Nanobody design against a ribonuclease P protein

The target was the protein component of ribonuclease P from Flavobacteriaceae, or possibly one domain of it. Its site spanned a helical stretch, several strands and neighbouring loops.

Target sequence: MSLSFPKSEKLKSSKTIKKLFESGKSYTKYPLKLLFIEIDTDQVTQAAFAVPKRKFKLAVTRNRIKRQLREAYRIQREEVTENNGKKFALLFLYLSKDKPQYAQLEKATKALLKKLKDEV

Starting nanobody: QVQLVESGGGMVQPGGSLRLSCAASGFDIEEYLMSWVRRAPGKGPEWVSDINAIYGITWYADSVKGRFTISRDNAKNTLYLQMNSLKPEDTALYYCARRAYDGGRTYDHWGQGTQVTVSS

Predicted starting complex, target first:
Amino acid sequence: MSLSFPKSEKLKSSKTIKKLFESGKSYTKYPLKLLFIEIDTDQVTQAAFAVPKRKFKLAVTRNRIKRQLREAYRIQREEVTENNGKKFALLFLYLSKDKPQYAQLEKATKALLKKLKDEV
Amino acid sequence: QVQLVESGGGMVQPGGSLRLSCAASGFDIEEYLMSWVRRAPGKGPEWVSDINAIYGITWYADSVKGRFTISRDNAKNTLYLQMNSLKPEDTALYYCARRAYDGGRTYDHWGQGTQVTVSS
Repeated sequence: MSLSFPKSEKLKSSKTIKKLFESGKSYTKYPLKLLFIEIDTDQVTQAAFAVPKRKFKLAVTRNRIKRQLREAYRIQREEVTENNGKKFALLFLYLSKDKPQYAQLEKATKALLKKLKDEV
Repeated sequence: QVQLVESGGGMVQPGGSLRLSCAASGFDIEEYLMSWVRRAPGKGPEWVSDINAIYGITWYADSVKGRFTISRDNAKNTLYLQMNSLKPEDTALYYCARRAYDGGRTYDHWGQGTQVTVSS
């Protein structure tokens, strides 16, 4: 069983990404860092996923890790997309030098999304 | 553990060029918004430029736009500032700094600075 992750919920706007890095906050639950900023309520919550080139030289490896990050978010996205009208721009950064175990990513994502839900 | 070390400063005549470097250790520059900040004699800090190392998005103060270029090499964990068409008013101690992600525009780590002197 899987939940959808619509294209509208994928963070792509360079203006929004710029604002996120400029003025955002972060939470860390190893091996992930979540950068976030609240966005206008007429938008939808949007997420992006990044894996540093410094730690993983091969694009195929980075893309596989990004897909795992995306899947871990996708199955839990309702924790933040069905909140009381609050909308966020989210960026999940992978911090580890080691390839992840998926269960580790799922746990870290869950913890980060719970922290985000408590943000007021 | 976190360390930022600037280099490449020196004395140069008006119209000249310099390239500053900032070697980062103890963290990955891809995780942060990185900045150049300068302090002229007897003055407070003046923001010069920012770079988002993961996406390469850049920002410049109006006083340096078109003359200065911020860049990075994520593989070397190093930040650069190319300074062209230098003016006497560019004389300052130049710092590399890391944004704190606390919702404000604050810095949590600074280097020691590298001196740039522009005079005849």

Numbering was sequential along each chain, with no antibody scheme. On the target, helical I17 and F21 and strand residues L35, A50, L91 and L93 offered nonpolar surface. Charges included helical K18 and E22, strand residue K33, and K53, R54 and K55 in a basic loop. All structures and binding outcomes were computed, and none was measured.

The first candidate, N52I/Y101R/D102G, was predicted to bind much better than the start. In CDR2, N52 had packed against target F21, while isoleucine also reached I17 and K18, a plausible nonpolar fit to the helix. In CDR3, R101 kept the tyrosine's contact with target L35 but lost F21, K25 and a backbone hydrogen bond to S26, and sat near the like charge of K33. G102 formed a backbone hydrogen bond with target G24, which aspartate had only grazed. Binder R99 gained a salt bridge to target E22, while binder D28 lost its bridges to the basic loop. No replacement could be credited alone, and all three were carried forward.

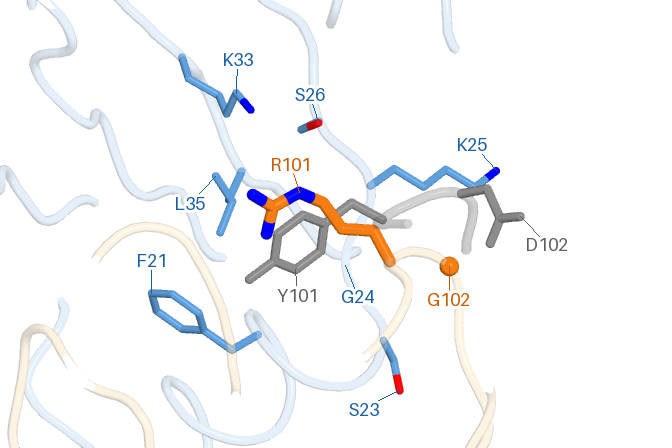
Y101R and D102G near target F21, G24, S26, K33 and L35, with old side chains gray, new ones orange and target residues blue. In every panel, a dashed line is a polar contact in that particular model; the text follows the consensus of the predictions, so the two can differ.

Against this new best design, D28T/E30M/G103A was predicted to impair binding greatly. In CDR1, methionine kept E30's packing against target P52 but lost its hydrogen bonds to the K53 and R54 backbone, a likely cost of removing the carboxylate. Binder positions 28 and 103 made little contact before or after.

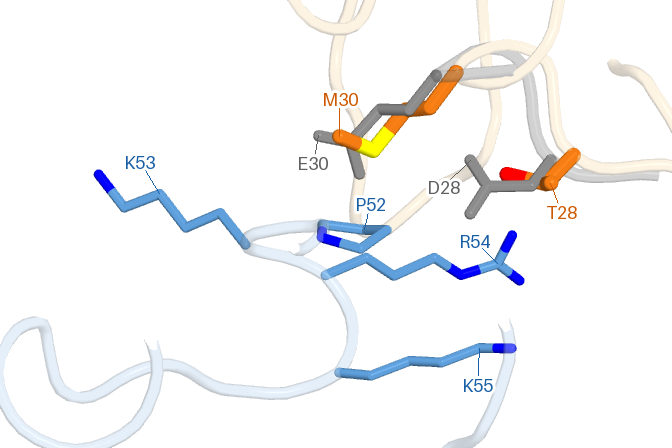
E30M and D28T beside target P52, K53, R54 and K55.

D28P/E31K/G103S was predicted to bind worse. In CDR1, E31 had formed a salt bridge with target K33 and packed against L93. Lysine held neither contact, perhaps repelled by the like charge. P28 and S103 offered little, and the binder shifted, with its E30 trading hydrogen bonds to the loop backbone for a salt bridge to target R54.

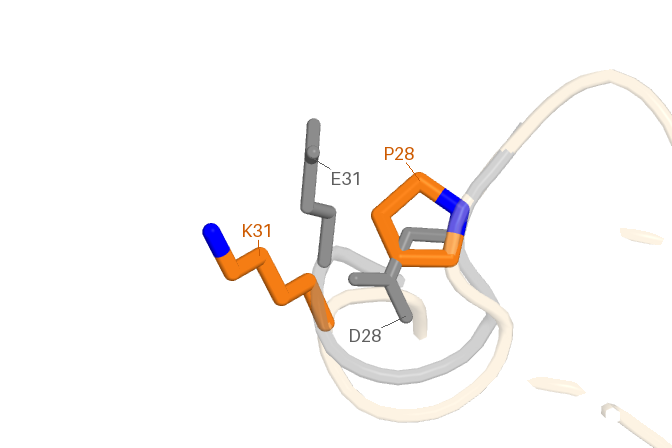
E31K and D28P, with the old binder overlaid on the new pose.

Much worse binding was predicted for D28S/E30D/I57L. The shorter D30 paired with the charge of target R54 instead of holding the loop backbone, and S28 made no steady contact. As the binder shifted, its position 57 in CDR2 moved from target S14 and I17 to F21, and its E31 lost the bridge to target K33.

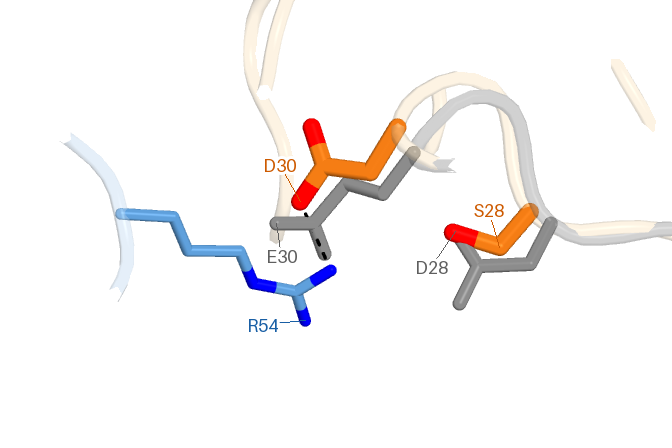
E30D and D28S near target R54, with the old binder overlaid on the new pose.

D50Y/G102H/G104H was predicted to bind much worse. Binder D50 and G104 had lain near target E22, and binder G102 had bonded to target G24. Three bulky rings may have crowded this region, but the complex could not be modelled reliably enough to tell.

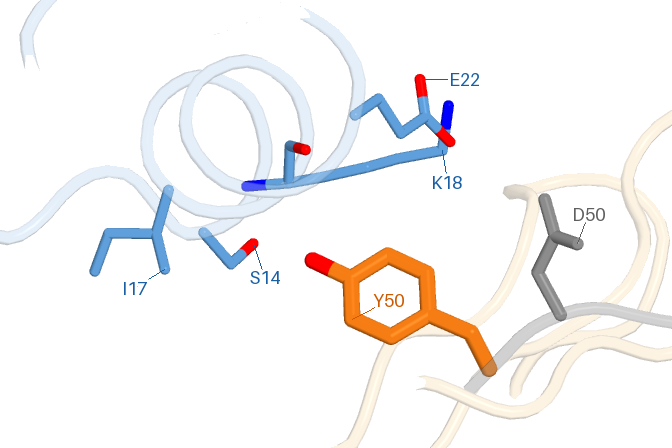
D50Y with target S14, I17, K18 and E22.

W59E/R99E/G102H was predicted to impair binding severely. In CDR2, E59 lost the tryptophan's packing against target K18. Reversing the charge at binder position 99 exchanged its salt bridge with target E22 for one with K33, and H102 lost the bond to target G24. The binder sat differently altogether, suggesting that the lost contacts had helped orient it.

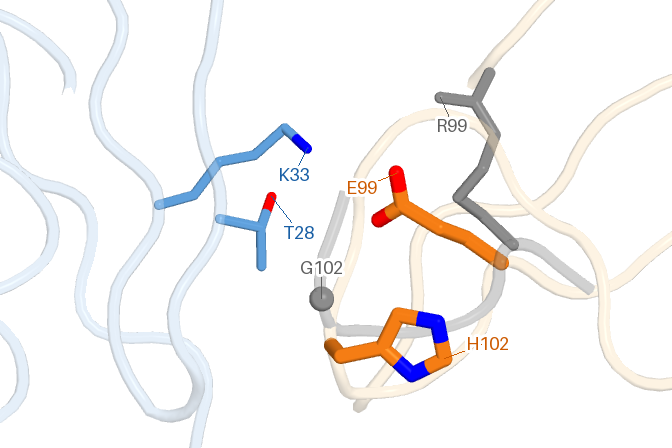
R99E and G102H near target T28 and K33, with the old binder overlaid on the new pose.

For E31Y/L33N/Y55W, the prediction was much worse binding. Binder E31 had paired with target K33, L33 in CDR1 had covered target F21, and Y55 in CDR2 had rested on target I17 and L91. Losing a charge and a nonpolar contact may have mattered, but no dependable placement emerged to show new contacts.

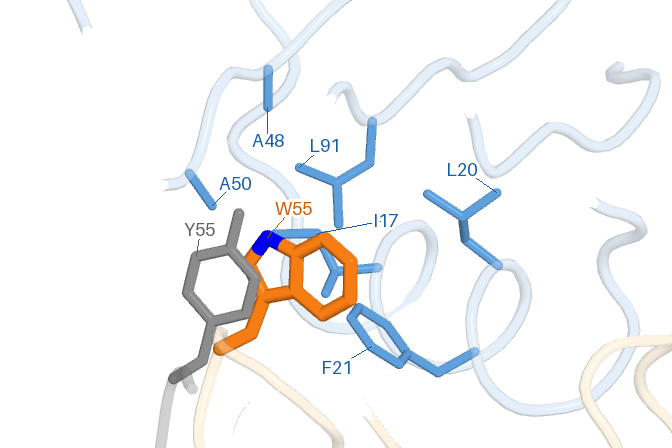
Y55W overlaid on the earlier pose, near target I17, F21, A48 and L91.

D28T/E30D/I52N was predicted to bind much worse. Asparagine, restored at position 52, only brushed target F21, where isoleucine had spanned I17, K18 and F21. D30 again traded the loop backbone for a bridge to target R54, T28 held nothing steadily, and the binder shifted. This supported a role for I52 without isolating it.

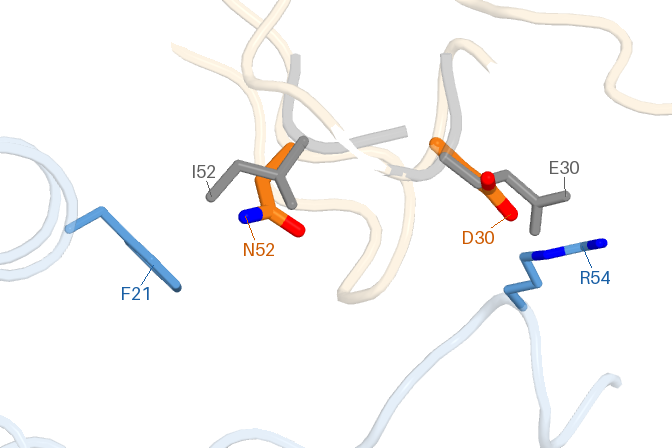
E30D and I52N near target R54 and F21, with the old binder overlaid on the new pose.

The replacements L33V/W59F/G104P were predicted to impair binding greatly. The smaller V33 and F59 still packed against target F21 and K18, respectively. P104 lost the glycine's faint contact with target E22, and binder G102 lost its bond to target G24. Proline may have restricted the CDR3 backbone, though the contacts explained so large a drop only partly.

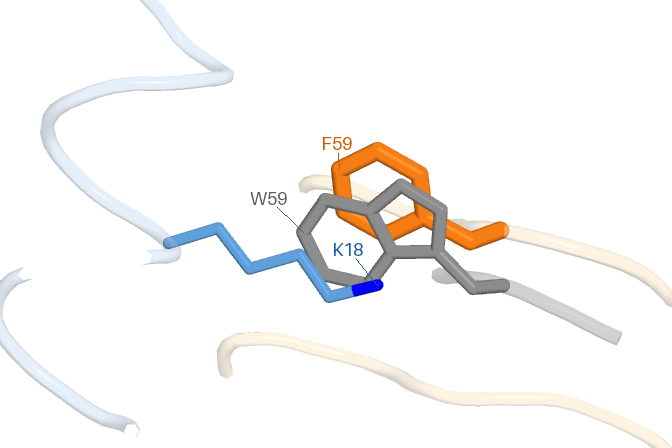
W59F beside target K18.

E30D/I52F/R101Y was predicted to bind much worse. Y101 removed a like-charge pairing and packed against target F21, K33, L35 and L93. However, F52 left target I17 and K18 for L91 while keeping F21, D30 scarcely reached the basic loop, and binder E31 switched from target K33 to K55. The added aromatic packing apparently did not compensate.

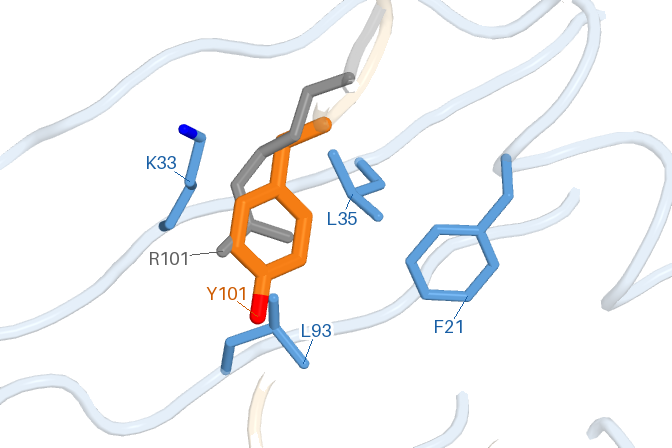
R101Y among target F21, K33, L35 and L93, with the old binder overlaid on the new pose.

Binding was predicted to be much worse with E31S/W59L/G103Y. Serine lost E31's contacts with target K33 and L93, and the binder adopted a different pose. There L59 met target S14 and I17 as well as K18, while Y103, like the glycine before it, only skimmed the surface. The missing salt bridge may have allowed the rearrangement.

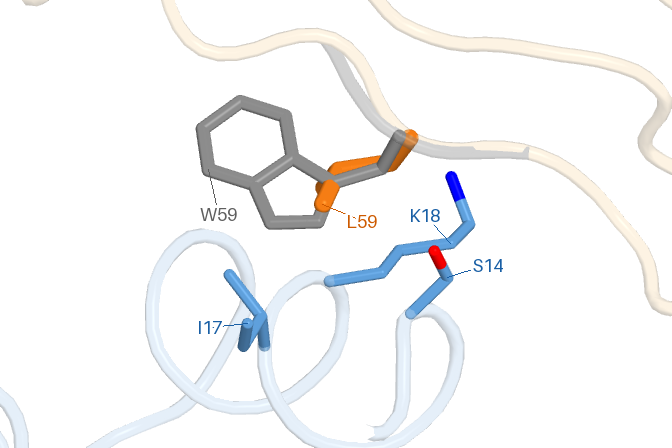
W59L near target S14, I17 and K18, with the old binder overlaid on the new pose.

Y32T/I52D/G102N was predicted to impair binding sharply. D52 gave up the isoleucine's helix packing and merely grazed target F21, consistent with a charge being ill suited to that nonpolar patch. N102 lost the bond to target G24, T32 in CDR1 lost a faint contact with target F21, and the binder docked differently.

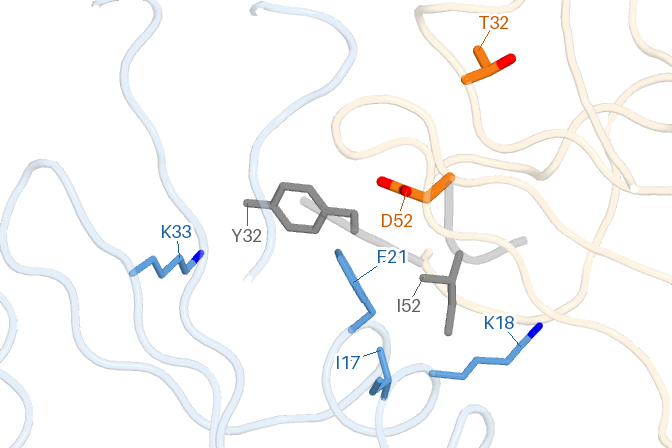
I52D and Y32T with target I17, K18, F21 and K33.

D28N/Y32F/L33R was predicted to bind much worse. Binder D28 and Y32 had been marginal, whereas L33 had packed against target F21. Arginine beside that ring was the likeliest problem, but the placement was too uncertain to assign contacts.

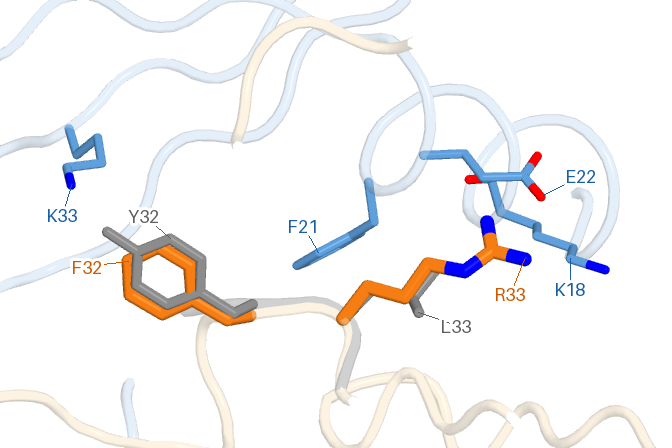
L33R and Y32F overlaid on the earlier pose, near target K18, F21, E22 and K33.

Worse binding was predicted for Y32W/R99K/G102H. K99 preserved the bridge to target E22 but approached the positive K18. H102 still hydrogen-bonded to target G24, though no longer backbone to backbone, and W32 found no steady partner. The binder shifted and its E30 released the loop backbone, which may have contributed.

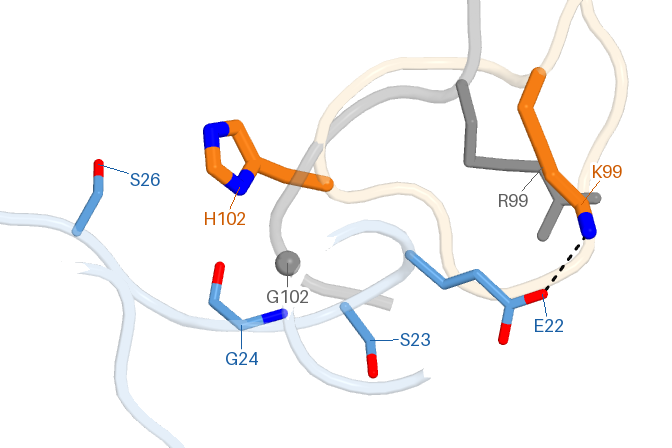
R99K and G102H beside target E22, S23, G24 and S26.

E31H/L33V/Y55W was predicted to impair binding. W55 added target F21 and A48 to the tyrosine's contacts, V33 stayed on target F21, and binder D28 regained its bridges to the basic loop. H31 kept target L93 but lost the bridge to K33, and binder R99 lost its bridge to target E22. These losses seemed to outweigh the gains.

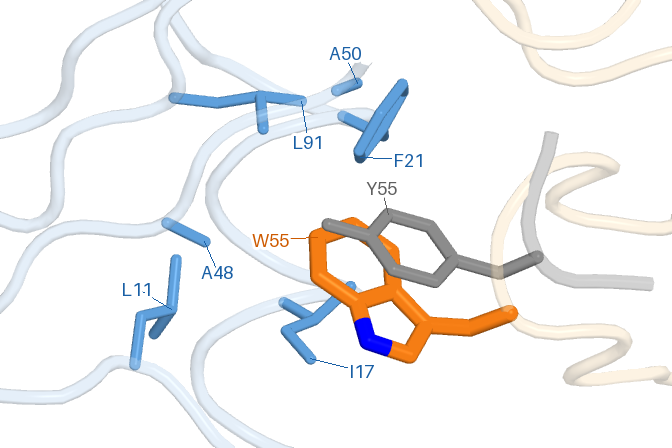
Y55W among target I17, F21, A48 and L91.

I57L/R99K/R105G was predicted to bind better than the best design so far, and was kept. L57 retained target S14 but lost I17, and K99 held the bridge to target E22 without the arginine's packing. In CDR3, R105 had lacked a steady partner, whereas glycine formed a backbone hydrogen bond with target E22, perhaps because it could bend closer. That bond was a plausible source of the gain, but R105G was never tried alone.

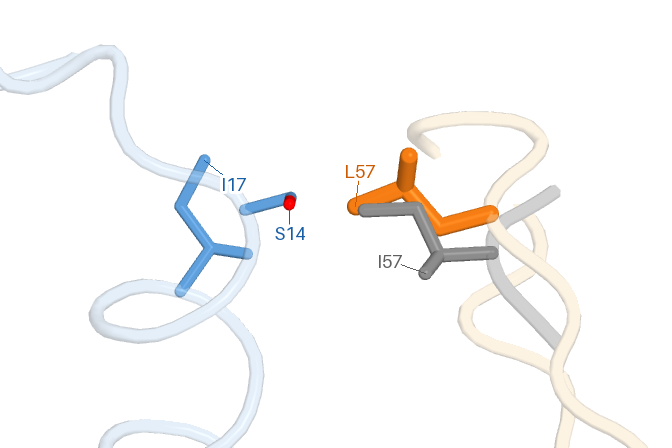
I57L beside target S14 and I17.

The best design overall carried N52I/I57L/R99K/Y101R/D102G/R105G. It was predicted to bind much better than the start, with a confidently modelled interface.

Final nanobody: QVQLVESGGGMVQPGGSLRLSCAASGFDIEEYLMSWVRRAPGKGPEWVSDIIAIYGLTWYADSVKGRFTISRDNAKNTLYLQMNSLKPEDTALYYCARKARGGGGTYDHWGQGTQVTVSS

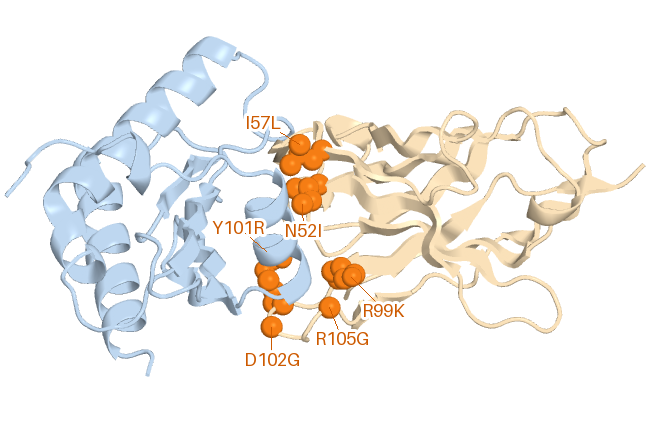
The final complex, with the target pale blue, the binder pale orange and side chains that differ from the start as orange spheres.

The predictions favored nonpolar cover for the target's I17, K18 and F21, supplied by binder I52, L33, Y55 and W59, with binder I54 against target A50 and P52. They favored glutamates at binder positions 30 and 31, one reaching the basic loop's backbone and the other target K33. In CDR3, they favored a positive side chain at 99 facing target E22, and glycines at 102 and 105 bonding to the target backbone at G24 and E22. Because replacements came in groups, the cautions were inferences: avoid polar residues at binder positions 33 and 52, shortening E30, removing either glutamate's charge, reversing the charge at 99, or adding bulk or rigidity at 102 to 104.